A nanobody against ribosomal protein bL21

The starting design is a nanobody modelled against the large ribosomal subunit protein bL21. Its CDR3 runs along a target strand, while CDR2 and part of the framework cover a neighbouring, largely hydrophobic patch. All structures and effects on binding are computed estimates that no experiment has tested. Residues are numbered sequentially along each chain, without an antibody numbering scheme.

Target sequence: MSYAIVQISGKQYKVSEGDKITVARLEAEEGETVKITDVLLASNGTDVKIGEPLVAGAEVSIRITEHNRAPKIRVAKFKSKSKYRKVNGHKQLQTLVEVIKIKA

Starting nanobody: QVQLVESGGGLVQAGGSLRLSCAASGATSNIVVWTWFRQAPGKEREFVAAVLVENNTPTYLPSVKGRFTISRDNAKNTVYLQMSSLKPEDTAVYYCGGFVAGPGNPHELTYYWGQGTQVTVSS

A model of the two together, with the target as the first chain:
């Protein structure tokens, strides 16, 4: 089973062909196909290519399905010896994509 | 947050064997890919092995395929690297790592890695 790990807007994602996933907002328009060349790892189940830092010649084609805002997220966090709580009421900008093809 | 601690390194003669262990602690339930990398002095970090948790599929650096085996113990949140037929060229610091899925989006990953364990293979 083939998969890749890609970087989009500073975040890493595990993707396989046919996946429908939510990523950080992309600038492309709905319906467009975007090629992601920031591929950190690509595997076809028997071989793996590992980036140094990126896998040369690798790309993942994704189709933009929808731009939207994430639901509000309520987060309580504790750090070290201090109690720290942060509640995030703002929606994150997100893009829903379909993974069309992994070329490695 | 996940913390990874390697162990099992040491000095071994060529042809010998070692088993490395990597124990994970913290928010470990969402590790989706375990990795081993190594770095020899003066060289760039080199991929050694990985296992995809979903279907337990391992992959290996070609030069170690057939000599090294990656395996997991889910109950202990531990990954192993069984190394056999060791060569002086295998001398390096070995690092365990893991790609961890976030709680809100299982496809969004963060990579964590340990401090490494030294493996020295003498001729």
């Amino acid at each position: 089973m083939s998969y890749a790990i890609v970087q989009i807007s500073g975040k890493q994602y595990k993707v396989s062909e046919g996946d429908k996933i939510t990523v950080a907002r992309l600038e492309a328009e709905e319906g467009e196909t975007v090629k992601i060349t920031d591929v950190l790892l690509a595997s076809n189940g028997t071989d793996v290519k590992i980036g140094e830092p990126l896998v040369a010649g690798a790309e993942v084609s994704i189709r933009i399905t929808e731009h939207n805002r994430a639901p509000k997220i309520r987060v309580a966090k504790f750090k070290s010896k201090s109690k720290y709580r942060k509640v995030n009421g703002h929606k994150q900008l997100q893009t829903l994509v379909e993974v069309i093809k992994i070329k490695a | 947050q996940v913390q990874l601690v390697e162990s099992g390194g040491g000095l071994v003669q060529a042809g010998g064997s070692l088993r490395l262990s990597c124990a994970a602690s913290g928010a470990t339930s969402n590790i989706v890919v375990w990795t081993w990398f190594r770095q020899a002095p003066g060289k760039e970090r080199e991929f050694v092995a990985a296992v995809l948790v979903e279907n337990n599929t391992p992959t290996y650096l070609p030069s170690v395929k057939g000599r090294f085996t990656i395996s997991r113990d889910n109950a202990k949140n531990t990954v192993y690297l069984q190394m056999s037929s060791l060569k002086p060229e295998d001398t390096a610091v070995y690092y365990c790592g893991g790609f961890v899925a976030g709680p809100g989006n299982p496809h969004e990953l963060t990579y964590y890695w340990g401090q490494g364990t030294q493996v020295t293979v003498s001729s």

In CDR3, H107 and L109 form backbone-to-backbone hydrogen bonds with target K14 and Q12, respectively. Framework residues F37 and F47 rest against target I50, and E54 of CDR2 forms a salt bridge with target K14. Each mutant is built on, and compared with, the best design so far, called the incumbent. All edits are to the nanobody.

The first mutant, L52I, changes a CDR2 leucine that lies against target Y3 and K14. Predicted binding is essentially unchanged. Isoleucine keeps target Y3 and trades K14 for V48, apparently an even exchange.

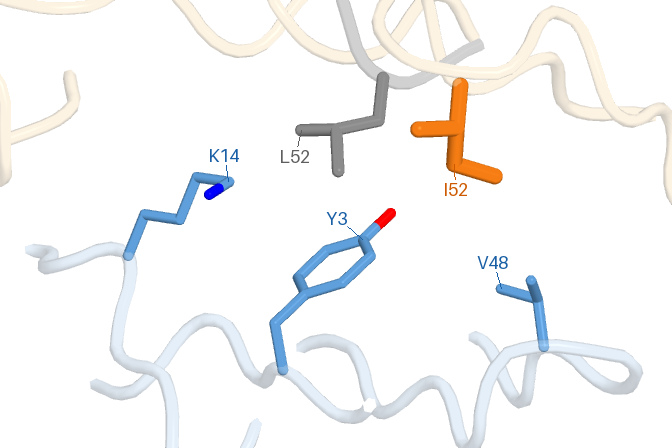
L52I beside target Y3, K14 and V48, with the old side chain gray, the new one orange and target residues blue. In every panel, a dashed line is a polar contact in that particular model; a bond that most other predictions lack is treated as absent in the text.

L52W changes the same leucine, together with L109R, where the old side chain touches target I5, Q12, Y13 and K14. The predicted loss is large, and the model cannot place the nanobody reliably. A charge beside target I5 may be costly, though the bulky tryptophan could also be responsible.

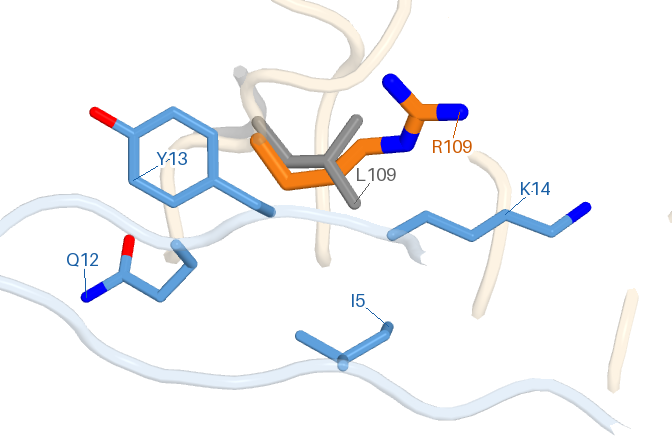
L109R with target I5, Q12, Y13 and K14.

Next, L52T is paired with T57L, at a CDR2 threonine that only grazes target G45. This mutant is predicted to bind more tightly and becomes the incumbent. L57 spreads along target G45, T46, D47 and V48, T52 leaves target Y3 and K14 for V48, and nanobody T59 gains a hydrogen bond to the V48 backbone. Fuller coverage of this loop is a plausible cause, but the edits cannot be separated.

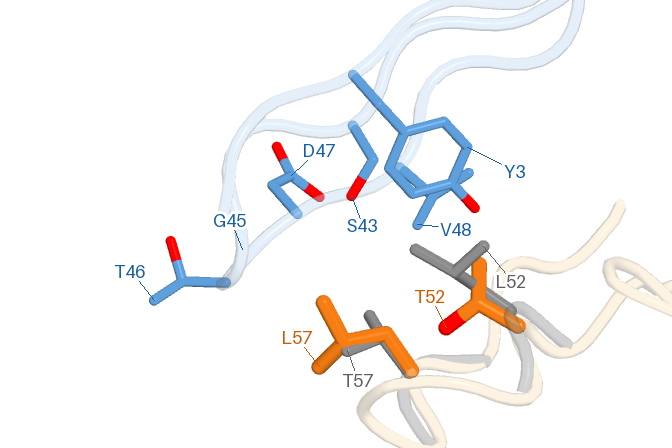
T57L and L52T near target Y3 and G45 to V48, with the old binder laid onto the new pose.

V33M replaces a CDR1 valine touching target L41, while L109N replaces the leucine beside target I5 and the Q12 strand. The pair ranks far worse, and its placement is uncertain. Position 109 may need a nonpolar side chain, although methionine could also fit poorly.

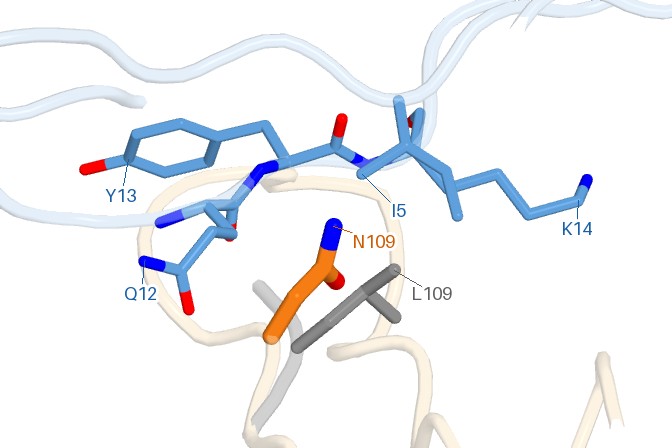
L109N near target I5 and Q12 to K14, laid onto the earlier design's pose.

F99W alters a CDR3 phenylalanine that contacts target I5. Predicted binding is stronger, and the edit is carried forward. Tryptophan keeps target I5, reaches L40 and L41, and hydrogen-bonds to Q12. Its larger ring system and NH donor seem to suit a hydrophobic site with a polar edge, outweighing the loss of nanobody N55's hydrogen bond to target G45 and T59's contact with target I50.

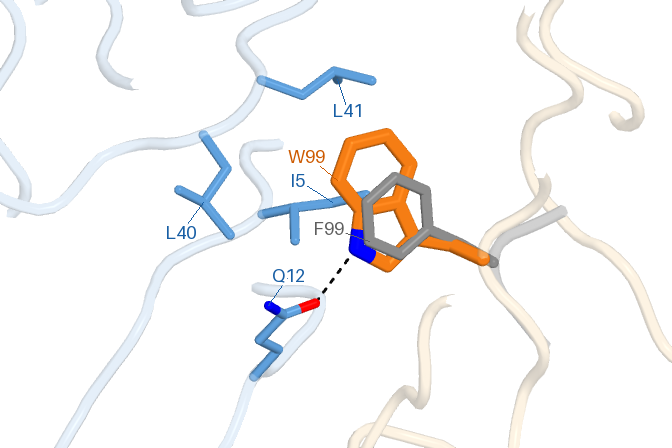
F99W with target I5, Q12, L40 and L41.

The next mutant combines A50M, T52W and E108T. In CDR2, A50 brushes target I50, and T52 now only skims target Y3 and V48; in CDR3, E108 forms a salt bridge with target K11 and touches Y13. The result is a large predicted loss. M50 meets target L41 and V48, and W52 meets Y3 and K14, hydrogen-bonding to the tyrosine, but T108 loses the salt bridge. The pose shifts, and nanobody V33, F47 and L57 each lose contact, suggesting that the added bulk displaces the binder.

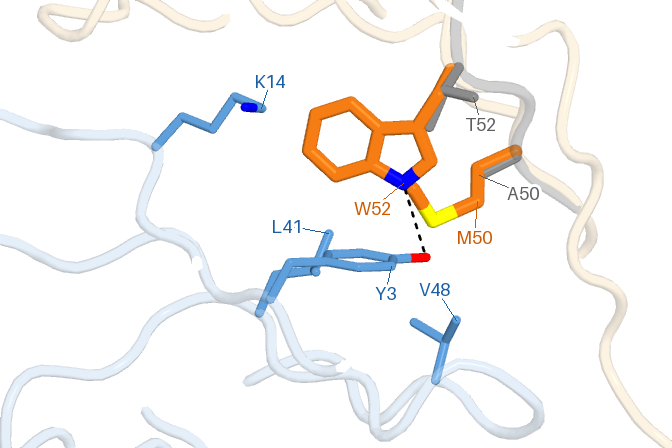
T52W and A50M near target Y3, K14, L41 and V48, with the old binder laid onto the new pose.

V33I changes the valine against target L41, and N105D changes a CDR3 asparagine that hydrogen-bonds to the backbone of target T22. Together they are predicted to bind more weakly. I33 adds contact with target Y3, but D105 loses the hydrogen bond, perhaps because aspartate lacks the amide donor. Either edit could account for the result.

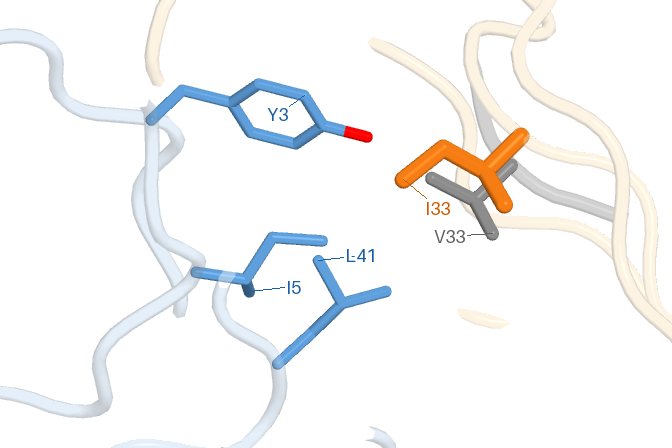
V33I with target Y3, I5 and L41.

T52N, at the threonine lightly touching target Y3 and V48, accompanies L109N, at the leucine against target I5, Y13 and K14. Predicted binding is much weaker, with no dependable pose. That L109N fares badly with different partners strengthens the suspicion that this site disfavors polar groups.

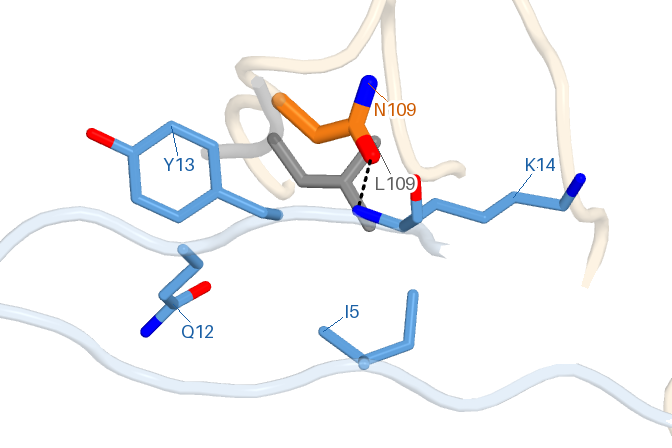
L109N with target I5, Q12, Y13 and K14.

N105Y, L109F and Y111Q alter the CDR3 residues that bond to target T22, lie against I5 and lightly touch Q12, respectively. The mutant ranks far worse. Y105 makes broad new contacts, including hydrogen bonds to target Q92 and the L93 backbone, while Q111 remains peripheral. However, F109 loses target I5 and Y13, and nanobody H107 loses a hydrogen bond to the target K14 backbone. The new contacts may come at the expense of the loop's central fit.

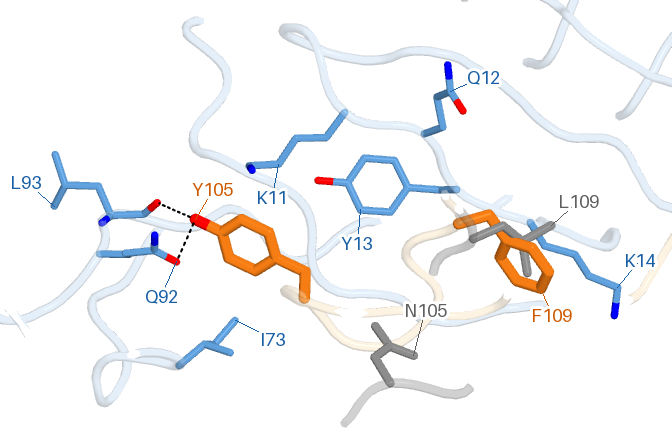
N105Y and L109F near target K11 to K14, Q92 and L93, with the old binder laid onto the new pose.

L57I, W99Y and N105D change the leucine on the target G45 loop, the tryptophan spanning target I5, Q12, L40 and L41, and the asparagine bonded to target T22. Predicted binding stays about level, so the incumbent stands. I57 still covers the loop, Y99 retains only target I5, and D105 loses its hydrogen bond. A new backbone hydrogen bond between nanobody F47 and target E52, and renewed contact between T59 and target I50, may compensate.

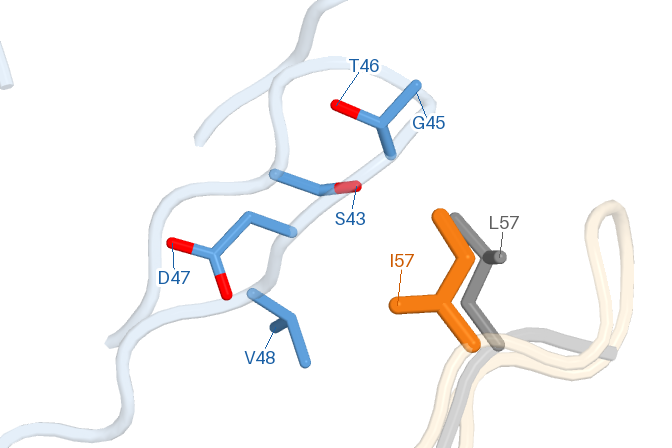
L57I with target S43 and G45 to V48.

V33I, at the valine touching target L41, is now combined with N56D and P58I, at CDR2 positions with no persistent target contact. This brings a predicted gain, and all three edits enter the incumbent. I33 stays on target L41, D56 remains free, and I58 just reaches target V48. Nanobody F47 gains the backbone hydrogen bond to target E52, while L109 loses target Y13. Removing proline may let CDR2 settle differently, but the contacts give no clear explanation.

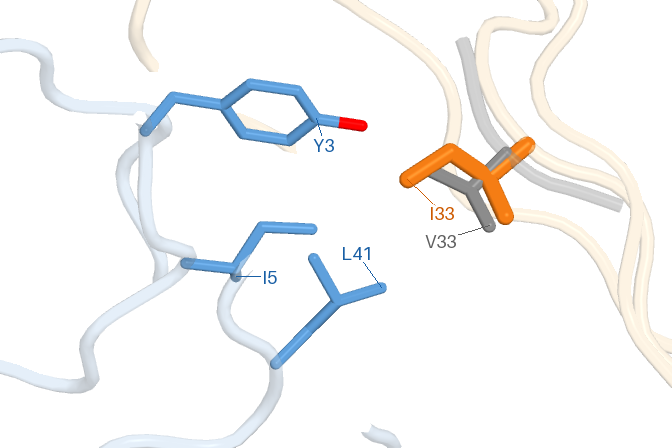
V33I with target Y3, I5 and L41.

A101S and P106E alter CDR3 residues that do not engage the target, and E108L replaces the salt-bridge partner of target K11. The mutant ranks about the same. S101 and E106 stay unengaged, L108 lies against target K11 and Y13, and nanobody H107 adds target D19. Nonpolar contact may substitute for the charge pair.

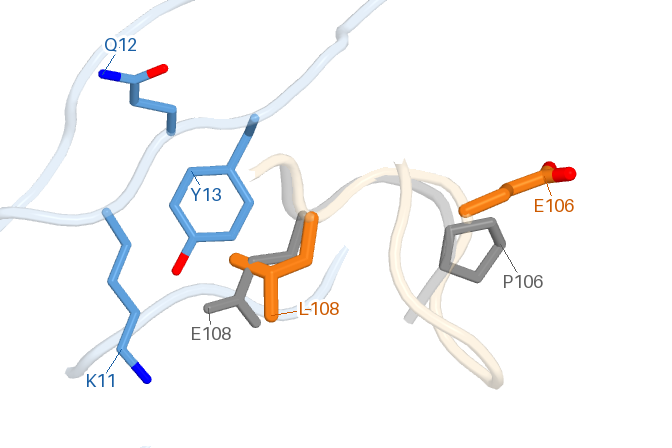
E108L and P106E with target K11, Q12 and Y13.

N30R changes a CDR1 residue with no lasting target contact. There is no appreciable predicted change, probably because arginine finds no partner either.

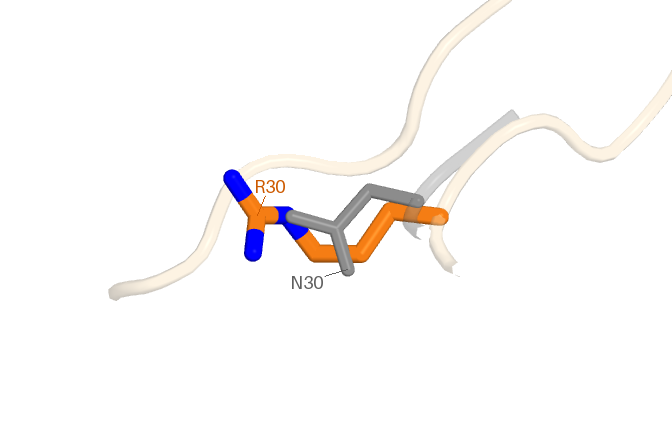
N30R, with no target residue close enough to draw.

A50L, W99V and H107V replace the alanine against target I50, the tryptophan over target I5, L40 and L41, and the histidine that bonds to target K14 and touches I21. Predicted binding is far weaker, and no reliable complex emerges. Crowding at position 50 and the removal of rings from CDR3 could each contribute.

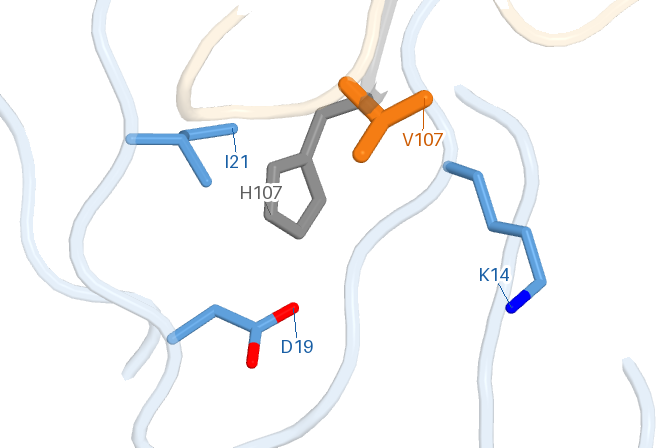
H107V near target K14, D19 and I21, laid onto the earlier design's pose.

P106E alone revisits the proline that sits clear of the target. Predicted binding holds steady. Glutamate also stays clear, suggesting a tolerant position.

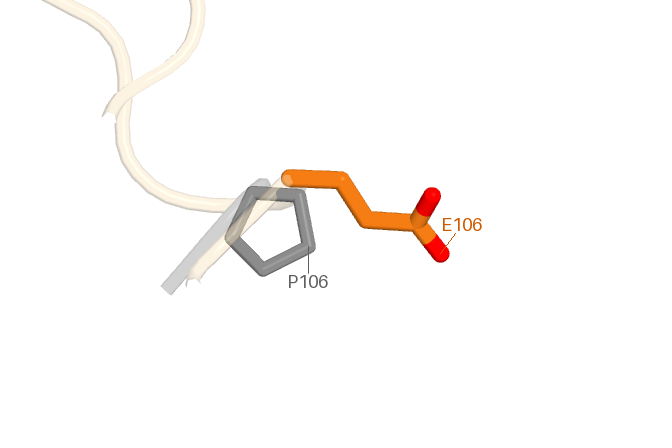
P106E, with no target residue close enough to draw.

W99M replaces the tryptophan touching target I5, L40 and L41 and bonded to Q12. The mutant is predicted to bind much more weakly. Methionine keeps only target I5, although nanobody L109 gains contact with Q12. Since phenylalanine and tyrosine are likewise limited to I5, lost contacts alone do not explain the size of the drop; a rigid aromatic ring may matter in itself.

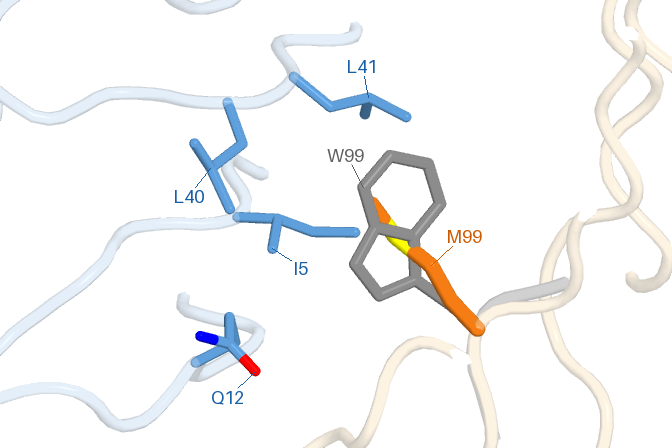
W99M with target I5, Q12, L40 and L41.

S29D, at a CDR1 serine making no regular contact, is paired with E108L, at the glutamate bridging to target K11. The ranking hardly moves. D29 stays off the target, L108 again meets target K11 and Y13, and nanobody H107 again reaches target D19. The salt bridge appears replaceable.

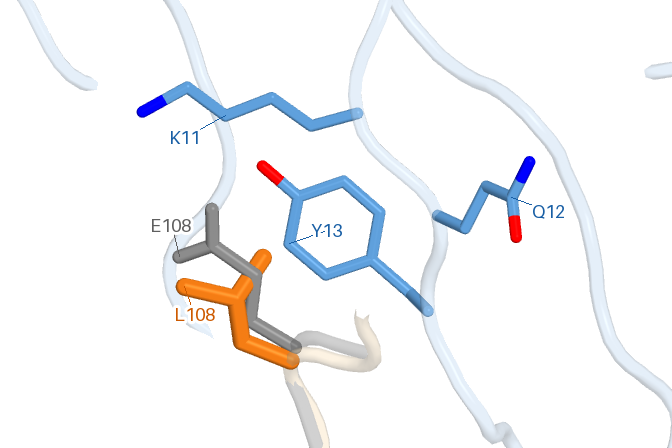
E108L with target K11, Q12 and Y13.

The best design overall carries V33I, L52T, N56D, T57L, P58I and F99W. It ranks far better than the start, and its interface is modelled with confidence.

Final nanobody: QVQLVESGGGLVQAGGSLRLSCAASGATSNIVIWTWFRQAPGKEREFVAAVTVENDLITYLPSVKGRFTISRDNAKNTVYLQMSSLKPEDTAVYYCGGWVAGPGNPHELTYYWGQGTQVTVSS

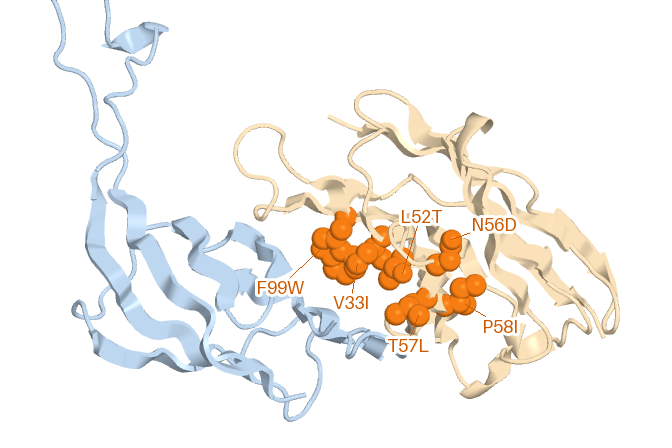
The final complex, with the target pale blue, the binder pale orange and side chains that differ from the start as orange spheres.

The predictions favor a binder whose CDR3 pairs with the target backbone at Q12 and K14 through H107 and L109, with an aromatic residue at 99, preferably tryptophan, over target I5, L40 and L41. Leucine is favored at 109, where polar, charged and aromatic replacements all appear in much weaker predictions, though never alone. Position 108 accepts glutamate or leucine against target K11 and Y13, and asparagine at 105 preserves the bond to target T22.

Across the rest of the interface, the predictions favor valine or isoleucine at 33 against target L41, leucine or isoleucine at 57 along the target G45 loop, and retention of F47 and T59 against target I50 and V48. They disfavor methionine at 99 and, less conclusively, enlarging A50 or placing tryptophan at 52. The edits tried at nanobody positions 29, 30, 101 and 106, away from the target, offer no predicted benefit.